# Exploring a minibinder interface with a MobA-like protein

The target is a MobA-like NTP transferase domain-containing protein from Actinomycetes.

Target sequence: MARPNSTVVVIAGDESARVVAGLDGLANVRAVPRPAGDAAEQRVRAAVAQSHAAYVVHDVDPLGDVGAAWAGFFDRTAPAGTLEVAVEAALRSLRTEAAALPDYYVVLDPDALPETRRHWWFGVLAGVSPNRVVPAAADVATVRDTIGALRSGRWWPDPPDEWLRGLGRVVPDRAVLQG

Starting minibinder sequence: SLARSIYRILKRNARYLKDKERFLRRLERILENSDFNEIRKIYLMGRLVRRAIREARDDESYREFKDAIRRELRKRKRRLPRYVHDIFWYFLKR

All structures here are predicted, and every binding outcome is computed from them rather than measured.

## 1. Arg47Asn + Ile87Val

Arg47, in the binder's third helix, forms a salt bridge with target Asp111 near the positive target Arg118. Ile87, in its fifth helix, grazes target Pro135. Would Arg47Asn + Ile87Val make predicted binding worse or better?

Far worse. The model finds no reliable placement for the binder. Losing the salt bridge is a plausible cause, but the effects of the two changes cannot be separated.

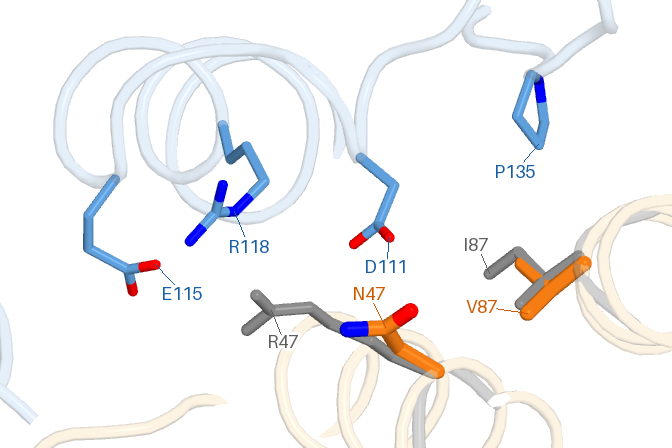
Arg47Asn + Ile87Val overlaid on the earlier pose, with old side chains gray, new ones orange, and target Asp111, Glu115, Arg118 and Pro135 blue. Here and below, any dashes link polar atoms that lie close in one sampled model; only those that persist from model to model count as bonds in the text.

## 2. Arg50Met

Arg50, in the binder's third helix, only brushes target Asp111. Is the Arg50Met variant predicted to bind less well than the starting design?

Yes, much less well, and its position on the target becomes uncertain. Methionine is long but uncharged, so arginine's attraction to the acidic side chain may matter even with little direct contact.

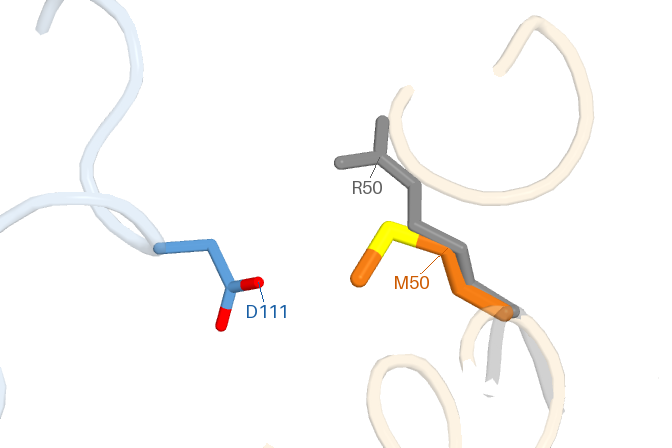
Arg50Met overlaid on the earlier pose, beside target Asp111.

## 3. Ile39Asn

Ile39, early in the binder's third helix, rests against target Ala126 and Pro130. Is predicted binding lower or higher after Ile39Asn?

Neither; it is essentially the same, so the starting design stays. Asparagine keeps the contact with target Ala126 but not Pro130. Binder Arg82 gains contact with target Leu150, while binder Tyr43 loses its hydrogen bond to the target backbone. A large hydrophobic side chain seems unnecessary here.

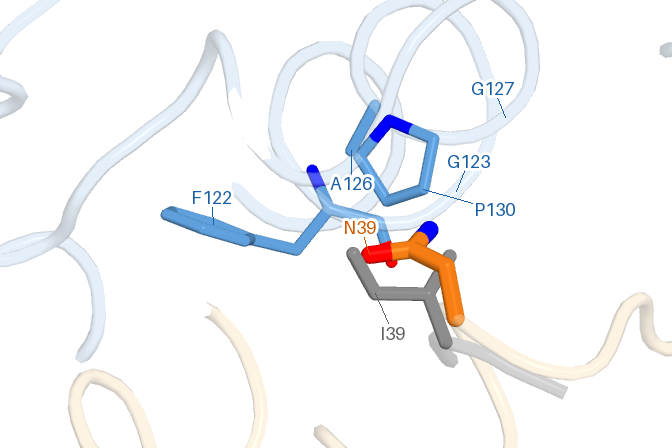
Ile39Asn near target Ala126, Gly127 and Pro130.

## 4. Asn37Asp

Asn37, in a binder loop, hydrogen-bonds to the backbone of target Gly123. How does Asn37Asp look for binding?

Poor; predicted binding deteriorates sharply, and no dependable complex emerges. Aspartate has nearly the same shape but cannot donate a hydrogen bond, and its charge would probably sit badly against a backbone carbonyl.

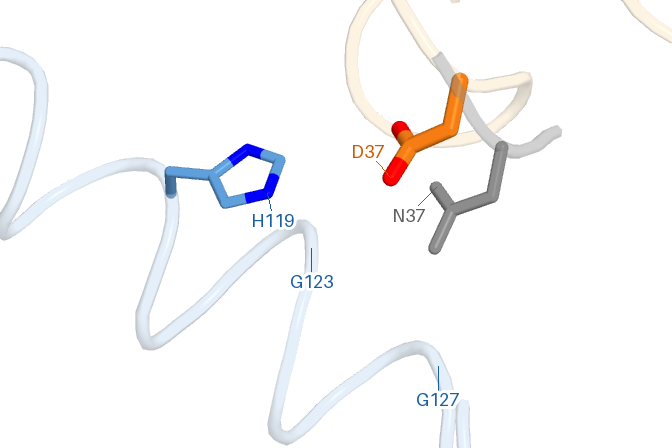
Asn37Asp with target His119, Gly123 and Gly127.

## 5. Tyr43Phe

Tyr43, in the binder's third helix, lies against target Pro110, Arg118 and Phe122 and hydrogen-bonds to the backbone of target Asp111. Would removing its hydroxyl through Tyr43Phe make modelled binding worse or better?

Better, and this becomes the best design so far. The ring still meets target Pro110 and Phe122, and binder Arg50 gains a salt bridge with target Asp111. This largely nonpolar patch may prefer a plain ring, since a hydrogen bond does not always repay the cost of taking a hydroxyl out of water.

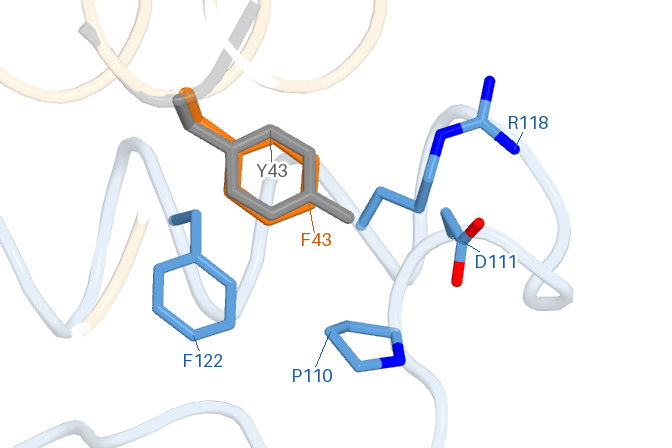
Tyr43Phe among target Pro110, Asp111, Arg118 and Phe122.

## 6. Phe36Arg + Arg47Lys

The binder's loop residue Phe36 now touches target Asp173 and Leu177, while binder Arg47 sits near the like charge of target Arg118. Is Phe36Arg + Arg47Lys expected to bind less well than the best design so far?

Yes, far less well. Binder Arg36 finds no lasting partner and Lys47 still faces the positive charge, although binder Asp35, Asn37 and Arg40 gain contacts. Lost aromatic packing may be responsible, but the lysine could also contribute.

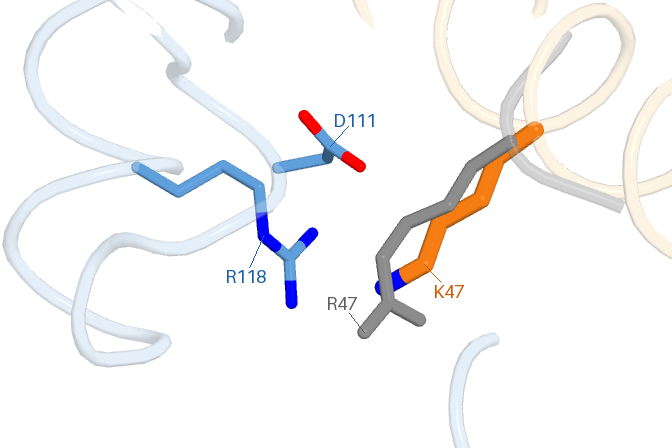
The Arg47Lys change beside target Asp111 and Arg118.

## 7. Asp86Tyr

Asp86, in the binder's fifth helix, leans on target Val134. Is computed binding lower or higher after Asp86Tyr?

Much lower. The binder has no convincing placement, leaving no contacts to explain the result. One possibility is that a broad, rigid ring does not fit against this target strand.

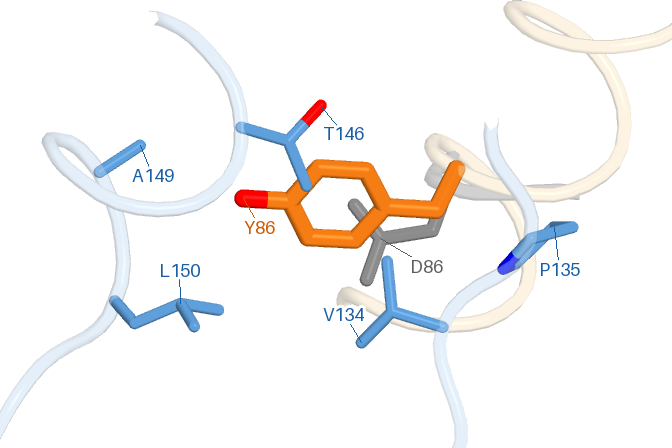
Asp86Tyr overlaid on the earlier pose, near target Val134, Pro135, Thr146, Ala149 and Leu150.

## 8. Ile39Ala + Asp86Arg

Binder Ile39 touches target Ala126 and Pro130, and binder Asp86 touches target Val134. How does Ile39Ala + Asp86Arg look for binding?

Promising: predicted binding improves, and both changes are carried forward. The alanine retains contact with target Ala126, while the arginine lies against target Val134 and hydrogen-bonds to the backbone of target Asn131. Elsewhere, binder Tyr90 gains a hydrogen bond to the target backbone and binder Arg82 loses one. Arginine's flexible reach may help, though neither change can be credited alone.

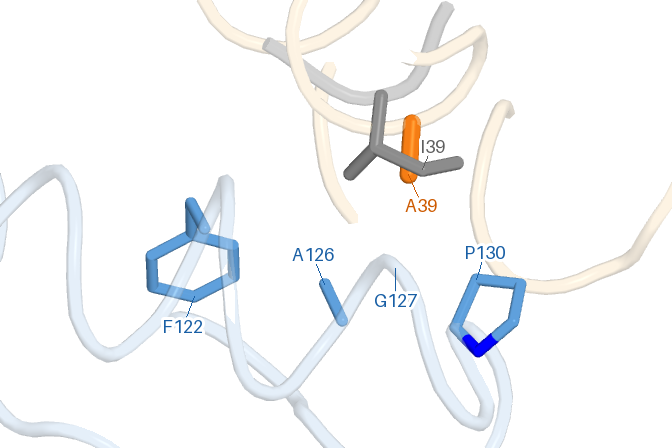
The Ile39Ala change with target Phe122, Ala126, Gly127 and Pro130.

## 9. Phe43Leu

Binder Phe43 nestles against target Pro110, Arg118 and Phe122. Would Phe43Leu make this binder worse or better in the predictions?

Far worse, with no trustworthy bound arrangement. Leucine is also hydrophobic, but it is smaller and branched, which suggests that this patch needs the broad, flat face of a ring.

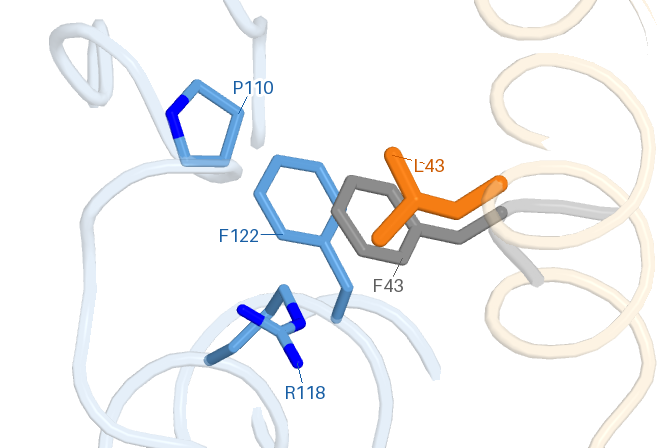
Phe43Leu beside target Pro110, Arg118 and Phe122.

## 10. Asn37Leu

Binder Asn37 still makes its hydrogen bond to the backbone of target Gly123. Does the Asn37Leu variant bind less well in the model than the best design so far?

Yes, less well. Leucine touches target Gly127 but gives up the hydrogen bond, and a new bond from binder Lys93 to target Thr142 does not make up the difference. Both aspartate and leucine lack a side-chain donor, pointing to the amide as the useful feature.

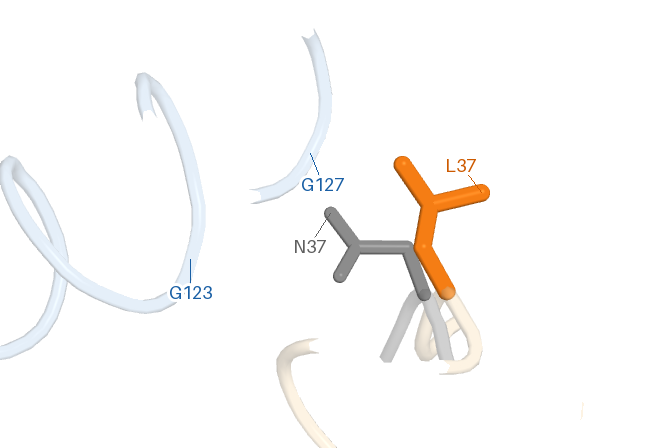
Asn37Leu next to target Gly123 and Gly127.

## 11. Arg82Glu

Arg82, in the binder's fifth helix, lies against target Arg151 although both are positive. Is expected binding lower or higher after Arg82Glu?

Neither; it is about the same, and the change is not kept. Glutamate forms a salt bridge with target Arg151, while binder Arg40 loses one with target Asp173. These may cancel, or the new pair may gain little over interacting with water.

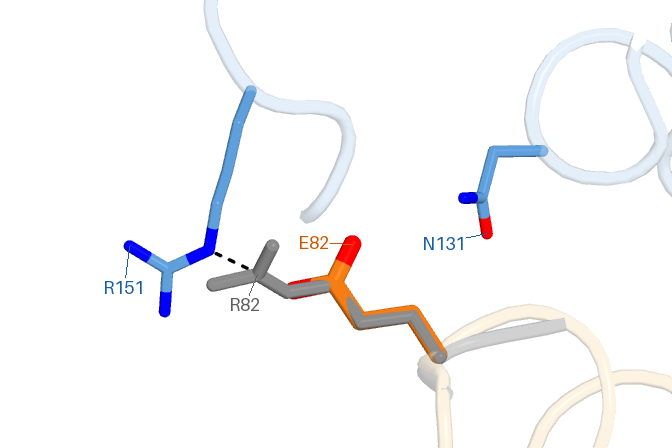
Arg82Glu with target Asn131 and Arg151.

## 12. Tyr83Phe

Tyr83, in the binder's fifth helix, contacts target Pro130 and Asn131, and its backbone hydrogen-bonds to the latter. How does Tyr83Phe look for binding?

Unremarkable, with predicted binding essentially unchanged, so tyrosine stays. The new ring settles against target Phe122, Ala126 and Pro130, and binder Ile87 also reaches target Phe122. Added nonpolar packing may roughly balance the lost contacts with target Asn131.

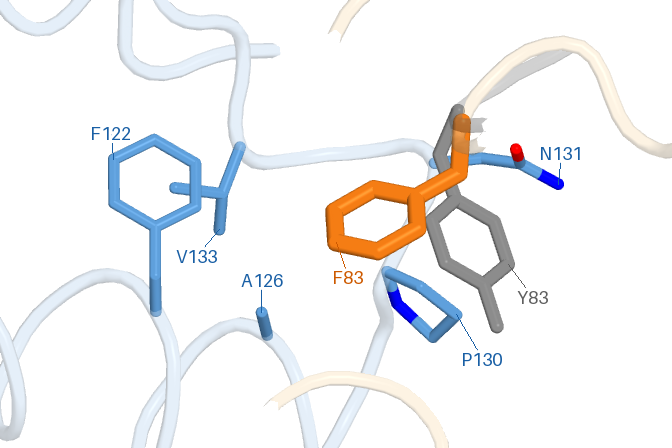
Tyr83Phe among target Phe122, Ala126, Pro130 and Asn131.

## 13. Ala39Met

Binder Ala39 presents just a methyl group to target Ala126. Would Ala39Met make computed binding worse or better?

Worse. Methionine reaches target Ala126, Gly127 and Pro130, but the backbone of binder Tyr83 loses its hydrogen bond to target Asn131. Isoleucine and asparagine are accommodated in earlier designs, so methionine's extra length may nudge the neighboring interface out of place.

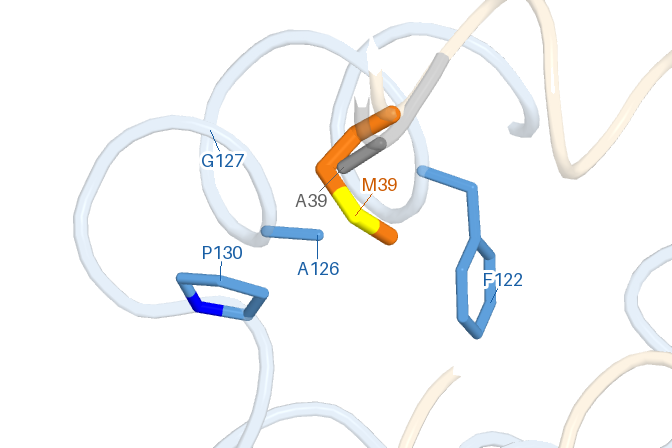
Ala39Met near target Ala126, Gly127 and Pro130.

## 14. Phe43Met + Arg47Phe

Binder Phe43 covers target Pro110, Arg118 and Phe122, while binder Arg47 pairs with target Asp111 and touches target Arg118. Is Phe43Met + Arg47Phe predicted to bind less well than the best design so far?

Yes, by a wide margin. Both new residues touch target Phe122, and the new ring also meets target Arg118, but the binder shifts and its Asn37 switches from target Gly123 to Gly127. Moving the ring one helical turn probably cannot replace the original packing and salt bridge, though each change's share is unknown.

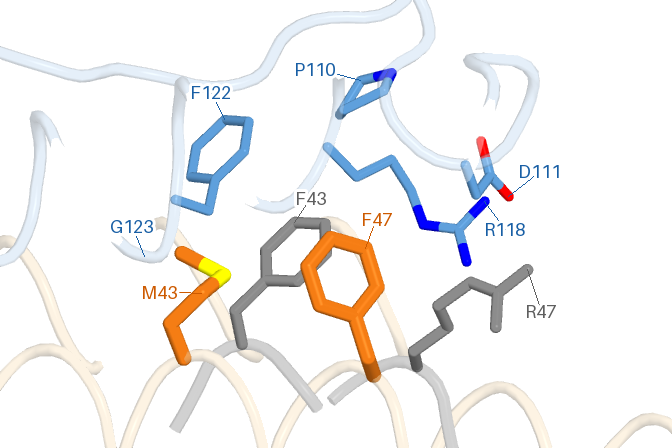
Phe43Met + Arg47Phe with target Pro110, Asp111, Arg118 and Phe122.

## 15. Phe91Glu

Phe91, in the binder's fifth helix, rests on target Asp111. Is modelled binding lower or higher after Phe91Glu?

Far lower. Glutamate puts a negative charge beside that aspartate, and the binder shifts, losing the bond between its Asn37 and target Gly123. Charge repulsion, together with the missing ring, is the likely explanation.

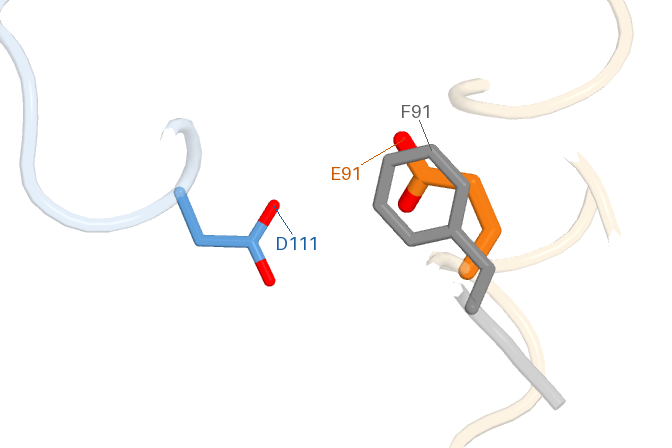
Phe91Glu beside target Asp111.

## 16. Arg82Gln

Binder Arg82 remains against the similarly charged target Arg151. How does a neutral replacement, Arg82Gln, look for binding?

Unremarkable; predicted binding holds about level, and arginine stays. Glutamine only skims target Asn131, and binder Arg40 again loses its salt bridge with target Asp173. Positive, negative and neutral side chains fare alike, suggesting that charge at this position matters little.

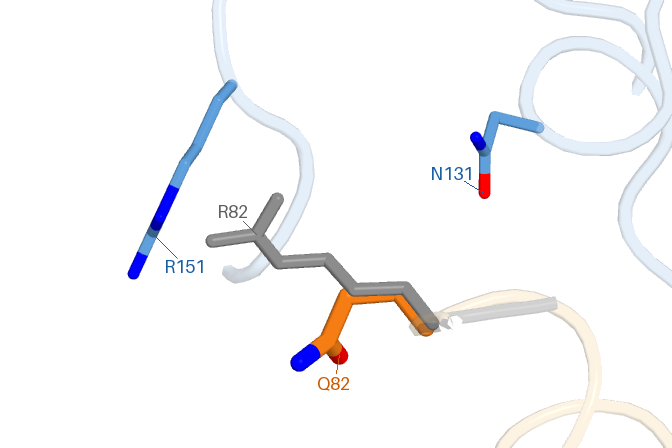
Arg82Gln near target Asn131 and Arg151.

## 17. Arg40Tyr

Arg40, in the binder's third helix, lies along target His119 and Gly123 and forms a salt bridge with target Asp173. Would Arg40Tyr make predicted binding worse or better?

Better, and the change joins the best design so far. Tyrosine covers target His119, Phe122 and Gly123, and its backbone hydrogen-bonds with that of target Phe122. Binder Phe36 also gains contact with target His119. Glycine leaves an open patch on the target helix, and covering it with a ring may be worth more than the salt bridge.

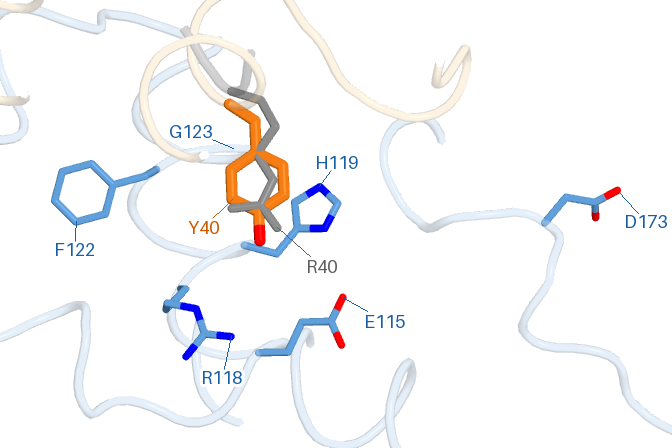
Arg40Tyr with target His119, Phe122, Gly123 and Asp173.

## 18. Tyr90Asp + Arg94Glu

Tyr90, in the binder's fifth helix, spans target Asp109, Pro110, Asp111, Pro135 and Ala136 and hydrogen-bonds to the backbone of target Asp111. The binder's terminal Arg94 has no consistent partner. Is Tyr90Asp + Arg94Glu expected to bind less well than the best design so far?

Yes, much less well. The binder adopts a different pose, with its Asp90 just grazing target Thr142 and its Glu94 still unpartnered. Replacing a well-packed ring with a negative charge near an acidic loop probably hurts, although the terminal charge reversal may contribute.

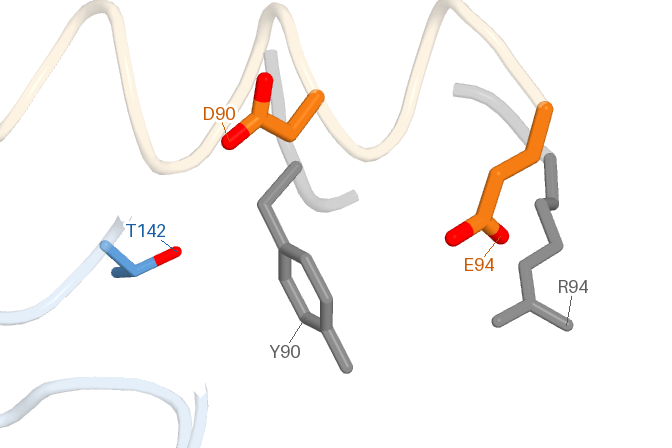
Tyr90Asp + Arg94Glu with target Thr142, the old binder overlaid on the new pose.

## What this target wants from a binder

The best design overall comes from trial 17 and carries Ile39Ala + Arg40Tyr + Tyr43Phe + Asp86Arg. It is predicted to bind far better than the starting design, with a confidently modelled interface.

Final sequence: SLARSIYRILKRNARYLKDKERFLRRLERILENSDFNEAYKIFLMGRLVRRAIREARDDESYREFKDAIRRELRKRKRRLPRYVHRIFWYFLKR

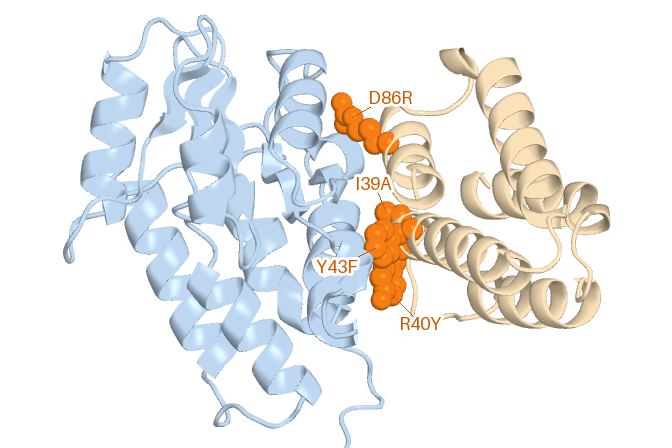
The final complex, with the target pale blue, the binder pale orange and the side chains that differ from the start as orange spheres.

The predictions favor aromatic rings at binder positions 40 and 43, against the target helix around Phe122 and the nearby Pro110. Tyrosine suits position 40 and phenylalanine suits 43, where leucine is a poor substitute. They also favor keeping binder Tyr90 and Phe91 against the target's Asp109 to Asp111 stretch, though Tyr90 is changed only as part of a pair.

Around those rings, the favored design offers positive charge to target Asp111 through binder Arg47, Arg50 and Arg54, and hydrogen bonds to the target backbone through binder Asn37 and Arg86. Alanine is enough at binder position 39, position 82 tolerates either charge, and position 83 accepts tyrosine or phenylalanine.

The predictions argue against placing acidic residues near target Asp111 or removing the arginines that face it. On the binder, they also discourage trading away the amide at position 37, a long methionine at 39 and a bulky tyrosine at 86.